Student: What surface does the binder cover on this target, 6,7-dimethyl-8-ribityllumazine synthase from a gammaproteobacterium?
The target sequence is MTEIGKTEINIDKKDYSQYHILIISTSWNREIIDRMREDAISELREFKVNKIHNIEVPGAFELSQAAEKFIDSYDAVLALGTIIKGETYHFEVLAHETARSLSQVSISNKKPVIFGVLTTDNELQAKQRAEVKGSEYAKSLIKMIDLFSKDAAD
The starting binder is SVERFRELVDEAAEEGAFSDEAMEEMAELVKDMTDEEVFAAYREHPEMYSDYPELLGILQLAQAAEANQ

Computed backbone of the complex, before any changes:
């Protein structure tokens, strides 16, 4: 009750095995990203999702380009990456533009695209967030699949 | 509406969480907002994009639905 915003999402016990999921991961900060990806795949499998493809791109900027290129073949996209303030001259612009461009891919294709790009002040924060966020992003993806399905336009 | 949306974002950033009630109110407010207005509310809290993917999901769902009209 005291953990408002926790990812204990009310997801119907559906069979999600028919959905094709694309995970796009950056190669930058690989240790952090690998942890999130492994946790996300494990969580998706708890919802019986087993049609999961993984691709890798150099950095956060390329996430939306890859999502745009491949989303026609999938039902949803999980984009994983990091943008760290101490490593990025225009941190706020890059974080904002990455979130906007990924959201535009979702809007244009009417399919959910989860922004799993850790936007933190430093690498230690990113490592700490990565301990939990991969599983949480997977749950958010499932919830958004449900919501897009109820909207019926997809 | 823009001011109320910003208040909800600022409160969530301070508290580190969104309530279900806040999320429902934000979903209604977004219907009358442009994406530029929504992203302006998040600009000073870039960590919220990734901490609460539901925020971007609300925008995606609402604007994808409008593209059909």
């Amino acid at each position: 009750m005291t953990e408002i915003g926790k990812t204990e999402i009310n997801i119907d016990k559906k069979d999600y095995s028919q959905y094709h999921i694309l995970i796009i991961s950056t190669s930058w900060n690989r240790e952090i990203i690998d942890r999130m990806r492994e946790d996300a795949i494990s969580e998706l499998r708890e919802f019986k999702v087993n049609k999961i493809h993984n691709i890798e791109v150099p950095g956060a900027f390329e996430l939306s380009q890859a999502a745009e290129k491949f989303i026609d073949s999938y039902d949803a996209v999980l984009a994983l990456g990091t943008i760290i303030k101490g490593e990025t001259y225009h941190f706020e612009v890059l974080a904002h533009e990455t979130a906007r461009s990924l959201s535009q891919v979702s809007i244009s294709n009417k399919k959910p695209v989860i922004f799993g790009v850790l936007t933190t002040d430093n690498e230690l924060q990113a490592k700490q967030r990565a301990e939990v966020k991969g599983s949480e992003y997977a749950k958010s993806l499932i919830k958004m699949i449900d919501l897009f399905s109820k909207d019926a336009a997809d | 509406s823009v001011e109320r949306f910003r208040e909800l974002v600022d409160e969530a950033a301070e508290e580190g969480a969104f309530s279900d009630e806040a999320m429902e109110e934000m979903a209604e407010l977004v219907k009358d907002m442009t994406d530029e207005e929504v992203f302006a509310a998040y600009r000073e809290h870039p960590e919220m994009y990734s901490d609460y993917p539901e925020l971007l999901g609300i925008l995606q769902l609402a604007q994808a639905a409008e593209a059909n009209q």

Tutor: The site spans helices, neighboring strands and the N-terminal loop. Every structure and binding effect here is computed, however believable, and none is measured. Each step mutates the binder's parent sequence, meaning the best design so far.

Student: What comes of D51V in helix 4 with Q60K in helix 5?

Tutor: The pair ranks lower than the starting binder and is dropped. It removes a negative charge and adds a positive one, but neither design settles reliably on the target, so contacts cannot explain the difference.

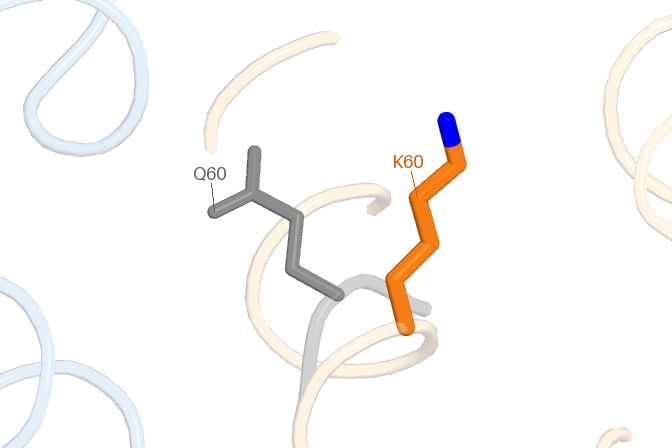
Q60K, with no target residue near enough to draw; close-ups show old side chains in gray, new ones in orange and target residues in blue. Dashes in these pictures mark polar contacts in a single prediction; a bond that most other predictions lack is treated as absent in the text.

Student: And D35I, in helix 3?

Tutor: Predicted binding is greatly improved, and this becomes the parent sequence. The binder now has a well-defined placement, with Ile35 brushing the target's Arg100, Gln104 and Ile107. A nonpolar side chain may suit Ile107 and the carbon stems of its neighbors better than aspartate, though such light contact hardly explains so large a gain.

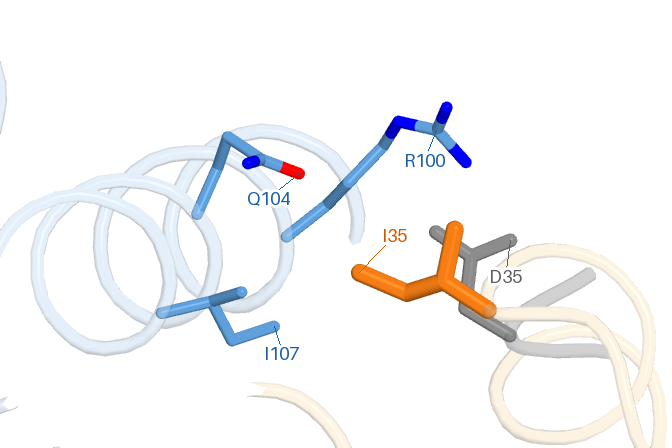
D35I beside target Arg100, Gln104 and Ile107.

Student: How about F18Y, in a loop, with Y49K in helix 4?

Tutor: That variant ranks far lower and has no dependable placement. In the parent sequence, Phe18 only grazes target Thr7, while Tyr49 lies against His96, Ala99 and Phe115 and hydrogen-bonds to His96. I suspect the loss of that ring, but the mutations come together.

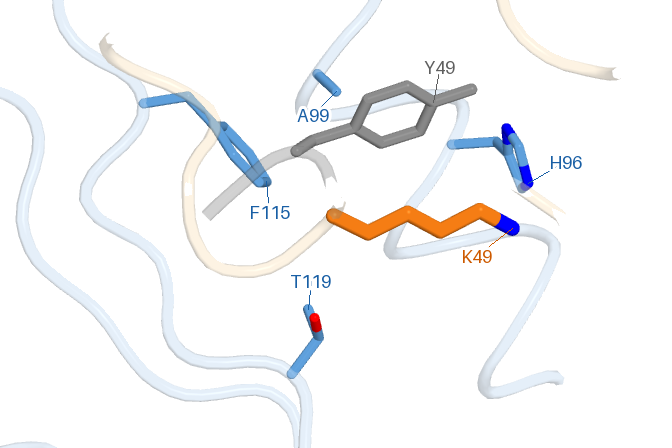
Y49K overlaid on the parent sequence's pose, with target His96, Ala99 and Phe115.

Student: The next step pairs A17S, in the same loop, with Q60Y.

Tutor: It is computed to be strongly unfavorable, leaving the binder's position uncertain. Ala17 just skims target Thr7 and Glu8. Gln60 nestles against Ser103 and Ser106, hydrogen-bonding to Ser106 and the Val113 backbone. A rigid tyrosine may be unable to copy that arrangement, although its effect is not isolated.

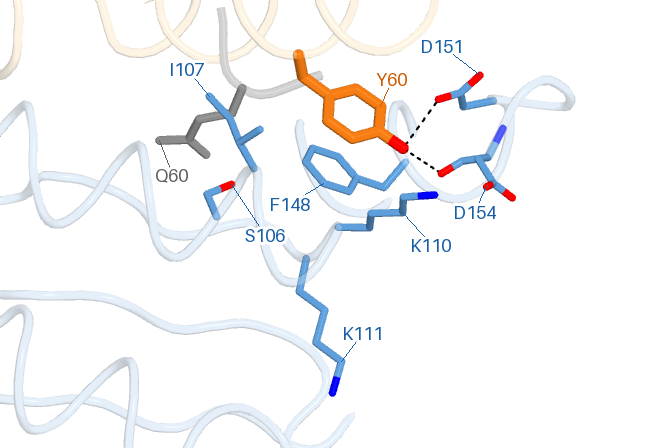
Q60Y near target Ser106, Ile107, Lys110 and Phe148.

Student: What does L61V do in helix 5?

Tutor: We expect a weaker binder, so it is set aside. Leu61 reaches the target's Leu147, Phe148 and Asp151; the shorter valine keeps only Phe148. Binder Ile35 packs more closely, but Ser50 loses a hydrogen bond. Leucine's reach probably matters on this largely hydrophobic patch.

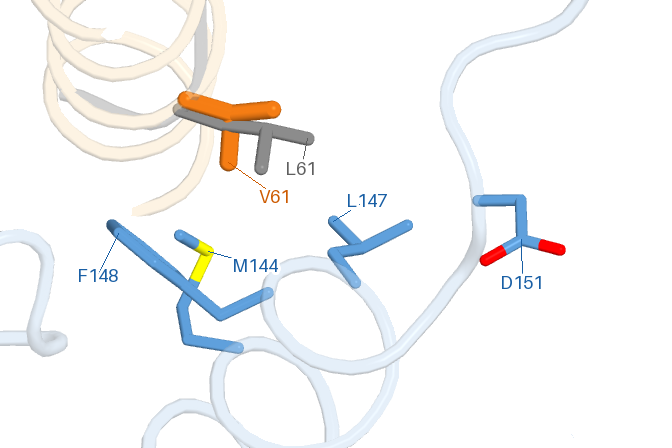
L61V with target Leu147, Phe148 and Asp151.

Student: What about G16Q in the loop, plus E47Q and D51T in helix 4?

Tutor: By the model, this design is much less likely to bind, and no clear pose emerges. Gly16 lightly meets the target's N-terminal region, and the Glu47 backbone hydrogen-bonds to Thr119. Asp51 forms a salt bridge with target Arg129, which neutral threonine cannot do. That is a plausible cost, though any of the three could contribute.

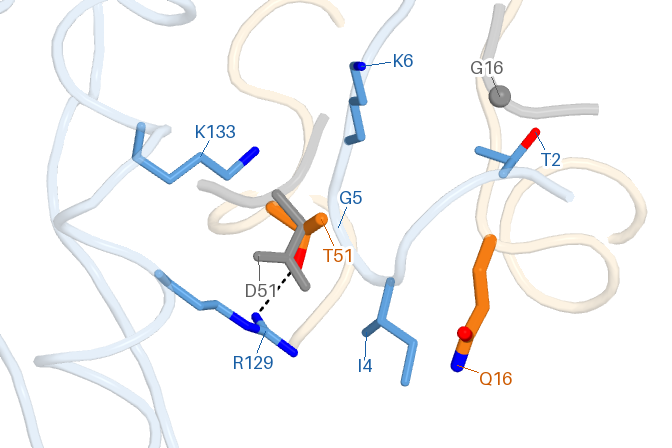
D51T and G16Q, with target Ile4, Lys6, Arg129 and Lys133.

Student: And S50D alone, also in helix 4?

Tutor: Predicted binding is sharply reduced. Ser50 tucks against target Phe115, bonding to the Val117 backbone and, through its own backbone, to Tyr137. With aspartate the pose becomes unreliable. This spot seems to favor a small, neutral hydroxyl over a larger, charged group.

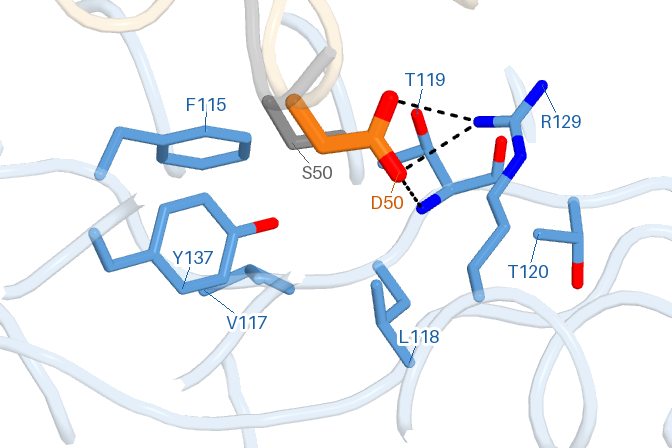
S50D among target Phe115, Val117, Arg129 and Tyr137.

Student: How does D51N fare with P53R, in helix 5?

Tutor: Together they rank much lower, with no settled placement. Asparagine lacks the charge that pairs Asp51 with target Arg129, and a long, charged arginine replaces the proline resting on Tyr137 and Ser140. Either could be responsible.

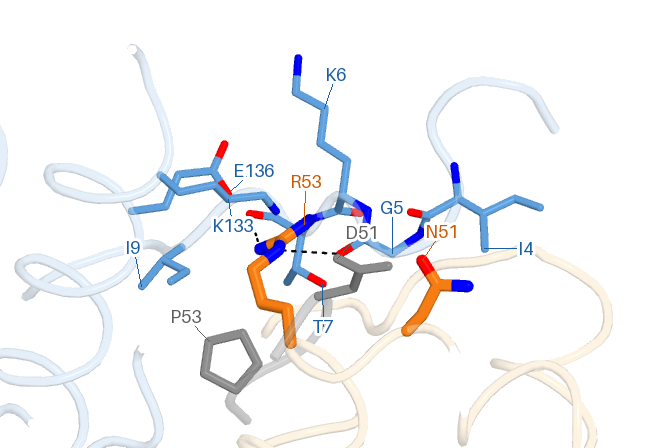
P53R and D51N near target Ile4, Thr7, Lys133 and Glu136.

Student: What if the step is only P53N?

Tutor: That is computed to be highly unfavorable, and the pose is again uncertain. Here the loss belongs to position 53 alone. Proline's compact ring may fit target Tyr137 and Ser140 closely while fixing the backbone at the start of the binder's helix; asparagine offers neither feature.

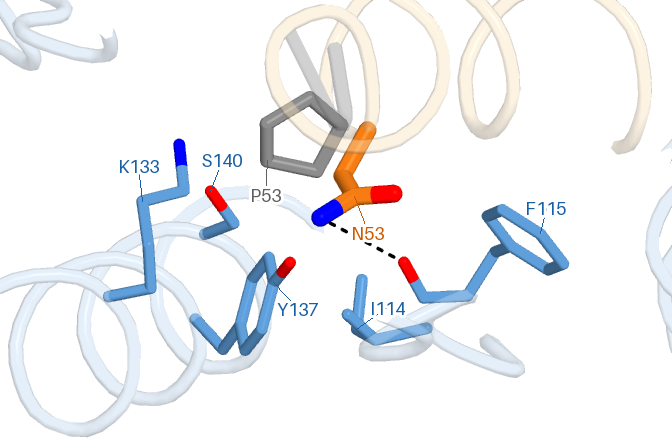
P53N with target Phe115, Tyr137 and Ser140.

Student: What about E15L in helix 1 and D20R in helix 2?

Tutor: Predicted binding is essentially unchanged, and the parent sequence stays. Position 15 has no lasting target contact either way. Asp20 forms a salt bridge with target Lys143, whereas Arg20 forms one with Glu8, so the exchange may simply break even.

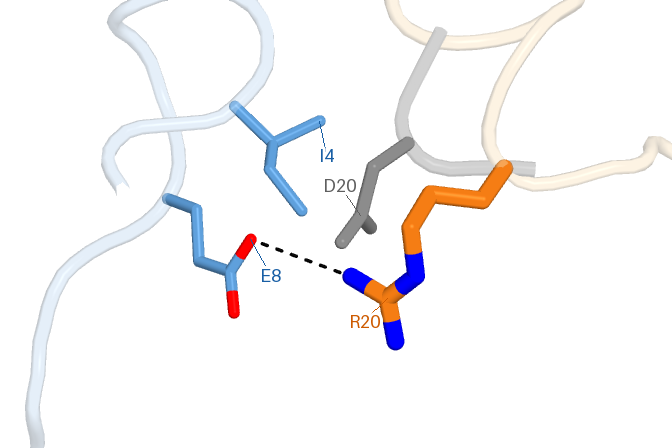
D20R, with the old binder overlaid on the new pose, beside target Ile4 and Glu8.

Student: And F39Y in helix 3, together with P53I?

Tutor: This is expected to be a far weaker binder, without a trustworthy pose. Phe39 sits against target Ala99 and Arg100, where an added hydroxyl might not fit. Isoleucine is nonpolar but lacks proline's ring, which may matter beside Tyr137. The blame cannot be divided.

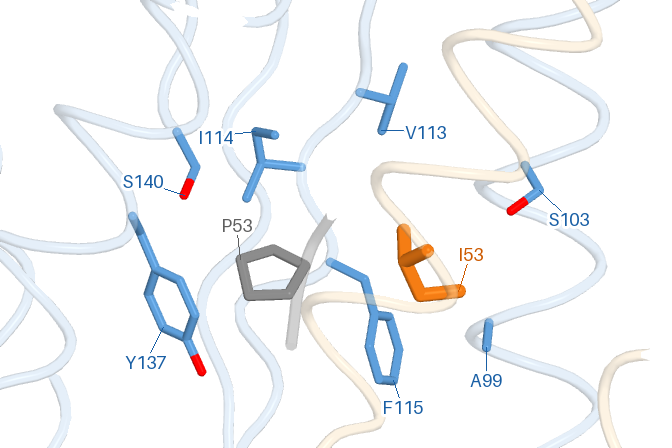
P53I overlaid on the parent sequence's pose, with target Phe115, Tyr137 and Ser140.

Student: What happens with A65V, in helix 5?

Tutor: It ranks lower and is not kept. Both side chains only graze target Asp151, and binder Tyr49 even gains packing on Ala95, so the contacts do not explain the drop. Valine's poorer fit to helical backbones is one possibility.

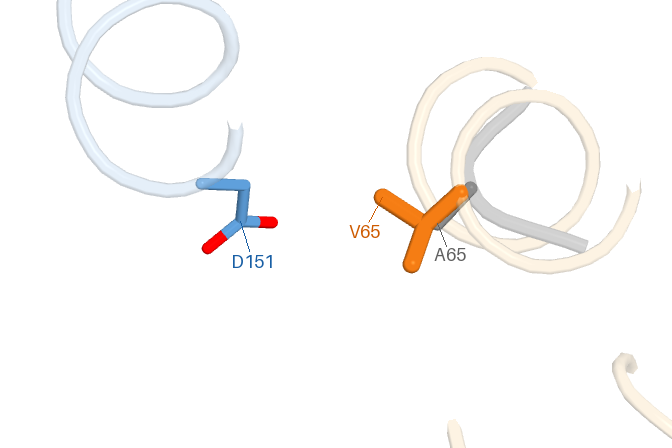
A65V beside target Asp151.

Student: And next door, A64L?

Tutor: The model makes binding much less likely. Ala64 fits against the target's Ile107 and Lys110, while the leucine variant finds no convincing placement. There is probably room for a methyl group here and little more.

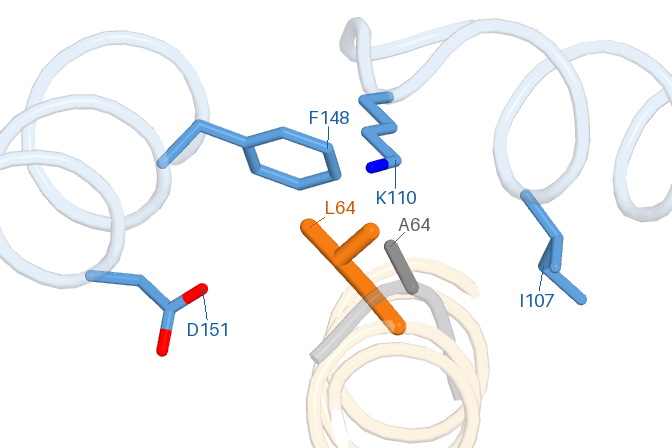
A64L with target Ile107, Lys110 and Phe148.

Student: How does the step with E54I and Q63M, both in helix 5, turn out?

Tutor: Predicted binding is improved, and both mutations enter the parent sequence. Glu54 hydrogen-bonds to target Thr7 and Ser140; Ile54 instead packs against Ile9, Ser140, Lys143 and Met144. Met63 rests on Ile107, as glutamine does. Binder Ile35 also packs more closely, while Glu36 loses its salt bridge to target Arg100. Better covering of nonpolar surface is a likely reason, but neither mutation can claim the gain alone.

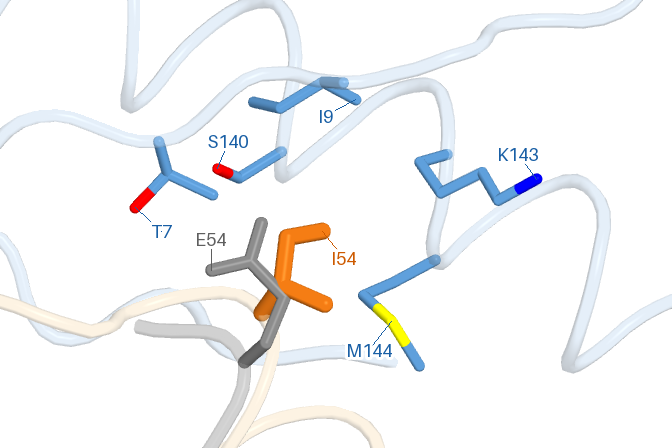
E54I among target Thr7, Ile9, Ser140, Lys143 and Met144.

Student: What of D51P with Q60L?

Tutor: The combination ranks far lower. Pro51 touches target Ile4, giving up the salt bridge to Arg129 and the backbone bond to Lys133. Leu60 packs on Ser103 and Ile107 but cannot make glutamine's hydrogen bonds to Ser103, Ser106 and Val113. The new nonpolar contacts apparently fail to repay the polar ones lost.

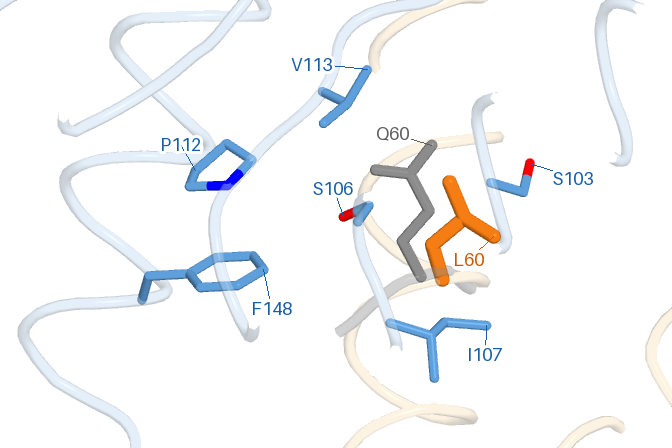
Q60L with target Ser103, Ser106, Ile107 and Val113.

Student: And S50D, now on this parent sequence?

Tutor: It is computed to be unfavorable, though less severely than before. Asp50 gains a salt bridge to target Arg129 and bonds to Thr119 and Lys133, but serine's bonds to Val117 and Tyr137 vanish, and binder Ile54 leaves target Ile9. Even with a charged partner, aspartate seems to fit less well than serine.

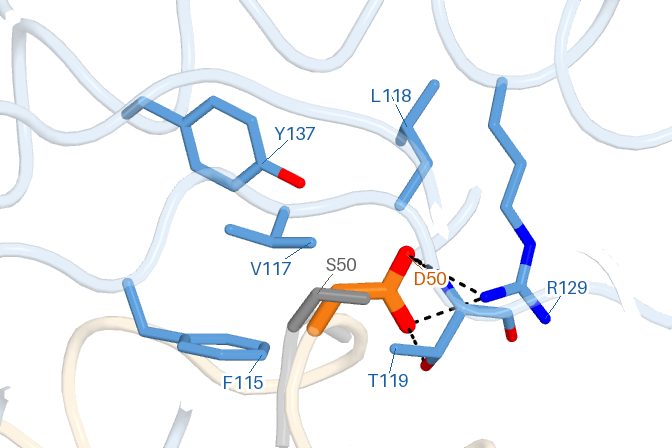
S50D with target Val117, Thr119, Arg129 and Tyr137.

Student: What does Y49F do?

Tutor: It ranks about level with the parent sequence, which is retained. Phenylalanine keeps the packing on target Ala95, His96, Ala99 and Phe115, but loses the hydrogen bond to His96; nearby binder bonds to Thr119 also go. The ring therefore seems more important than the hydroxyl.

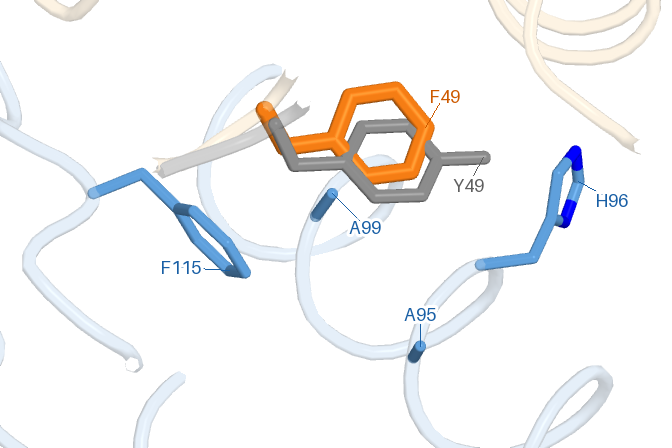
Y49F against target Ala95, His96, Ala99 and Phe115.

Student: How about S50E, P53H and I54N together?

Tutor: Predicted binding is greatly reduced, and the placement becomes doubtful. Glutamate brings bulk and charge to serine's spot by target Val117, histidine replaces the proline on Tyr137, and asparagine puts a polar group where isoleucine covers Ile9 and Met144. Each could plausibly hurt.

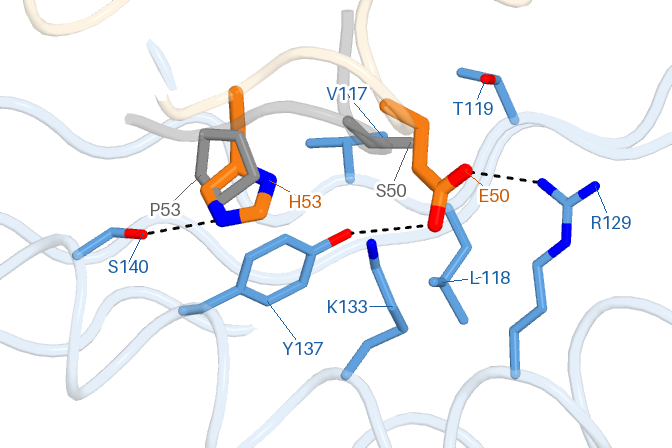
S50E and P53H near target Val117, Arg129, Tyr137 and Ser140.

Student: And Y42F in helix 3, Y52F in a loop and L56V in helix 5?

Tutor: These yield what is expected to be a stronger binder, and all three are carried forward. Positions 42 and 52 make no steady contact before or after. Leu56 packs on target Phe115, whereas Val56 merely brushes Ser103, so the contacts do not account for the gain. The binder's own packing may benefit, but that is a guess.

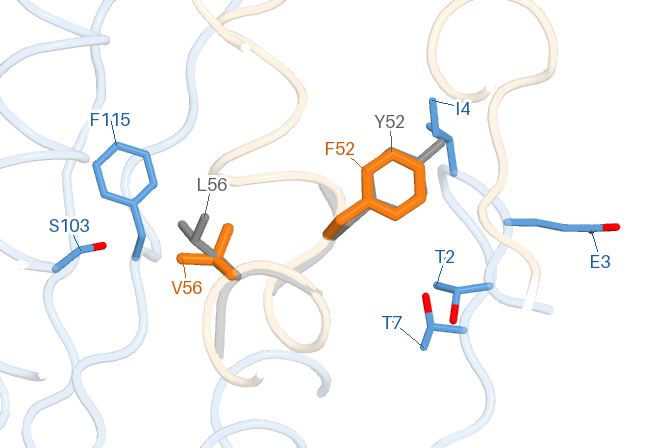
Y52F and L56V, with target Ile4, Thr7, Ser103 and Phe115.

Student: Which design is best overall?

Tutor: That one, which ranks far higher than the start and has a confidently predicted interface. It carries D35I, Y42F, Y52F, E54I, L56V and Q63M.
Its sequence is SVERFRELVDEAAEEGAFSDEAMEEMAELVKDMTIEEVFAAFREHPEMYSDFPILVGILQLAMAAEANQ

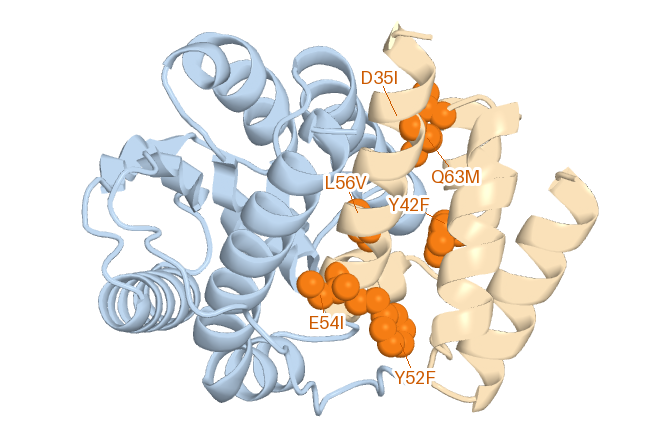
The final complex, with the target in pale blue, the binder in pale orange and the mutated side chains as orange spheres.

Student: So what does this target want from a binder?

Tutor: The predictions favor nonpolar packing around a few well-placed polar groups. On the binder, that means Ile35 near target Ile107, an aromatic ring at 49 against His96 and Phe115, and Leu61 reaching Leu147 and Phe148. Ile54 over Met144 and Met63 on Ile107 are favored as a pair, and Phe39 covers Ala99 and Arg100. The snug spots appear to need compact residues: Ser50 by the Val117 backbone, Pro53 on Tyr137 and Ala64 against Ile107 and Lys110. Asp51 facing Arg129 and Gln60 bonding to the serines and Val113 look worth keeping, though neither is mutated alone.

The predictions argue against acidic residues at 50, replacing Pro53, shortening Leu61 and enlarging Ala64 or Ala65. They also suggest that a new salt bridge or hydrophobic contact is a poor trade if it displaces hydrogen bonds that already fit.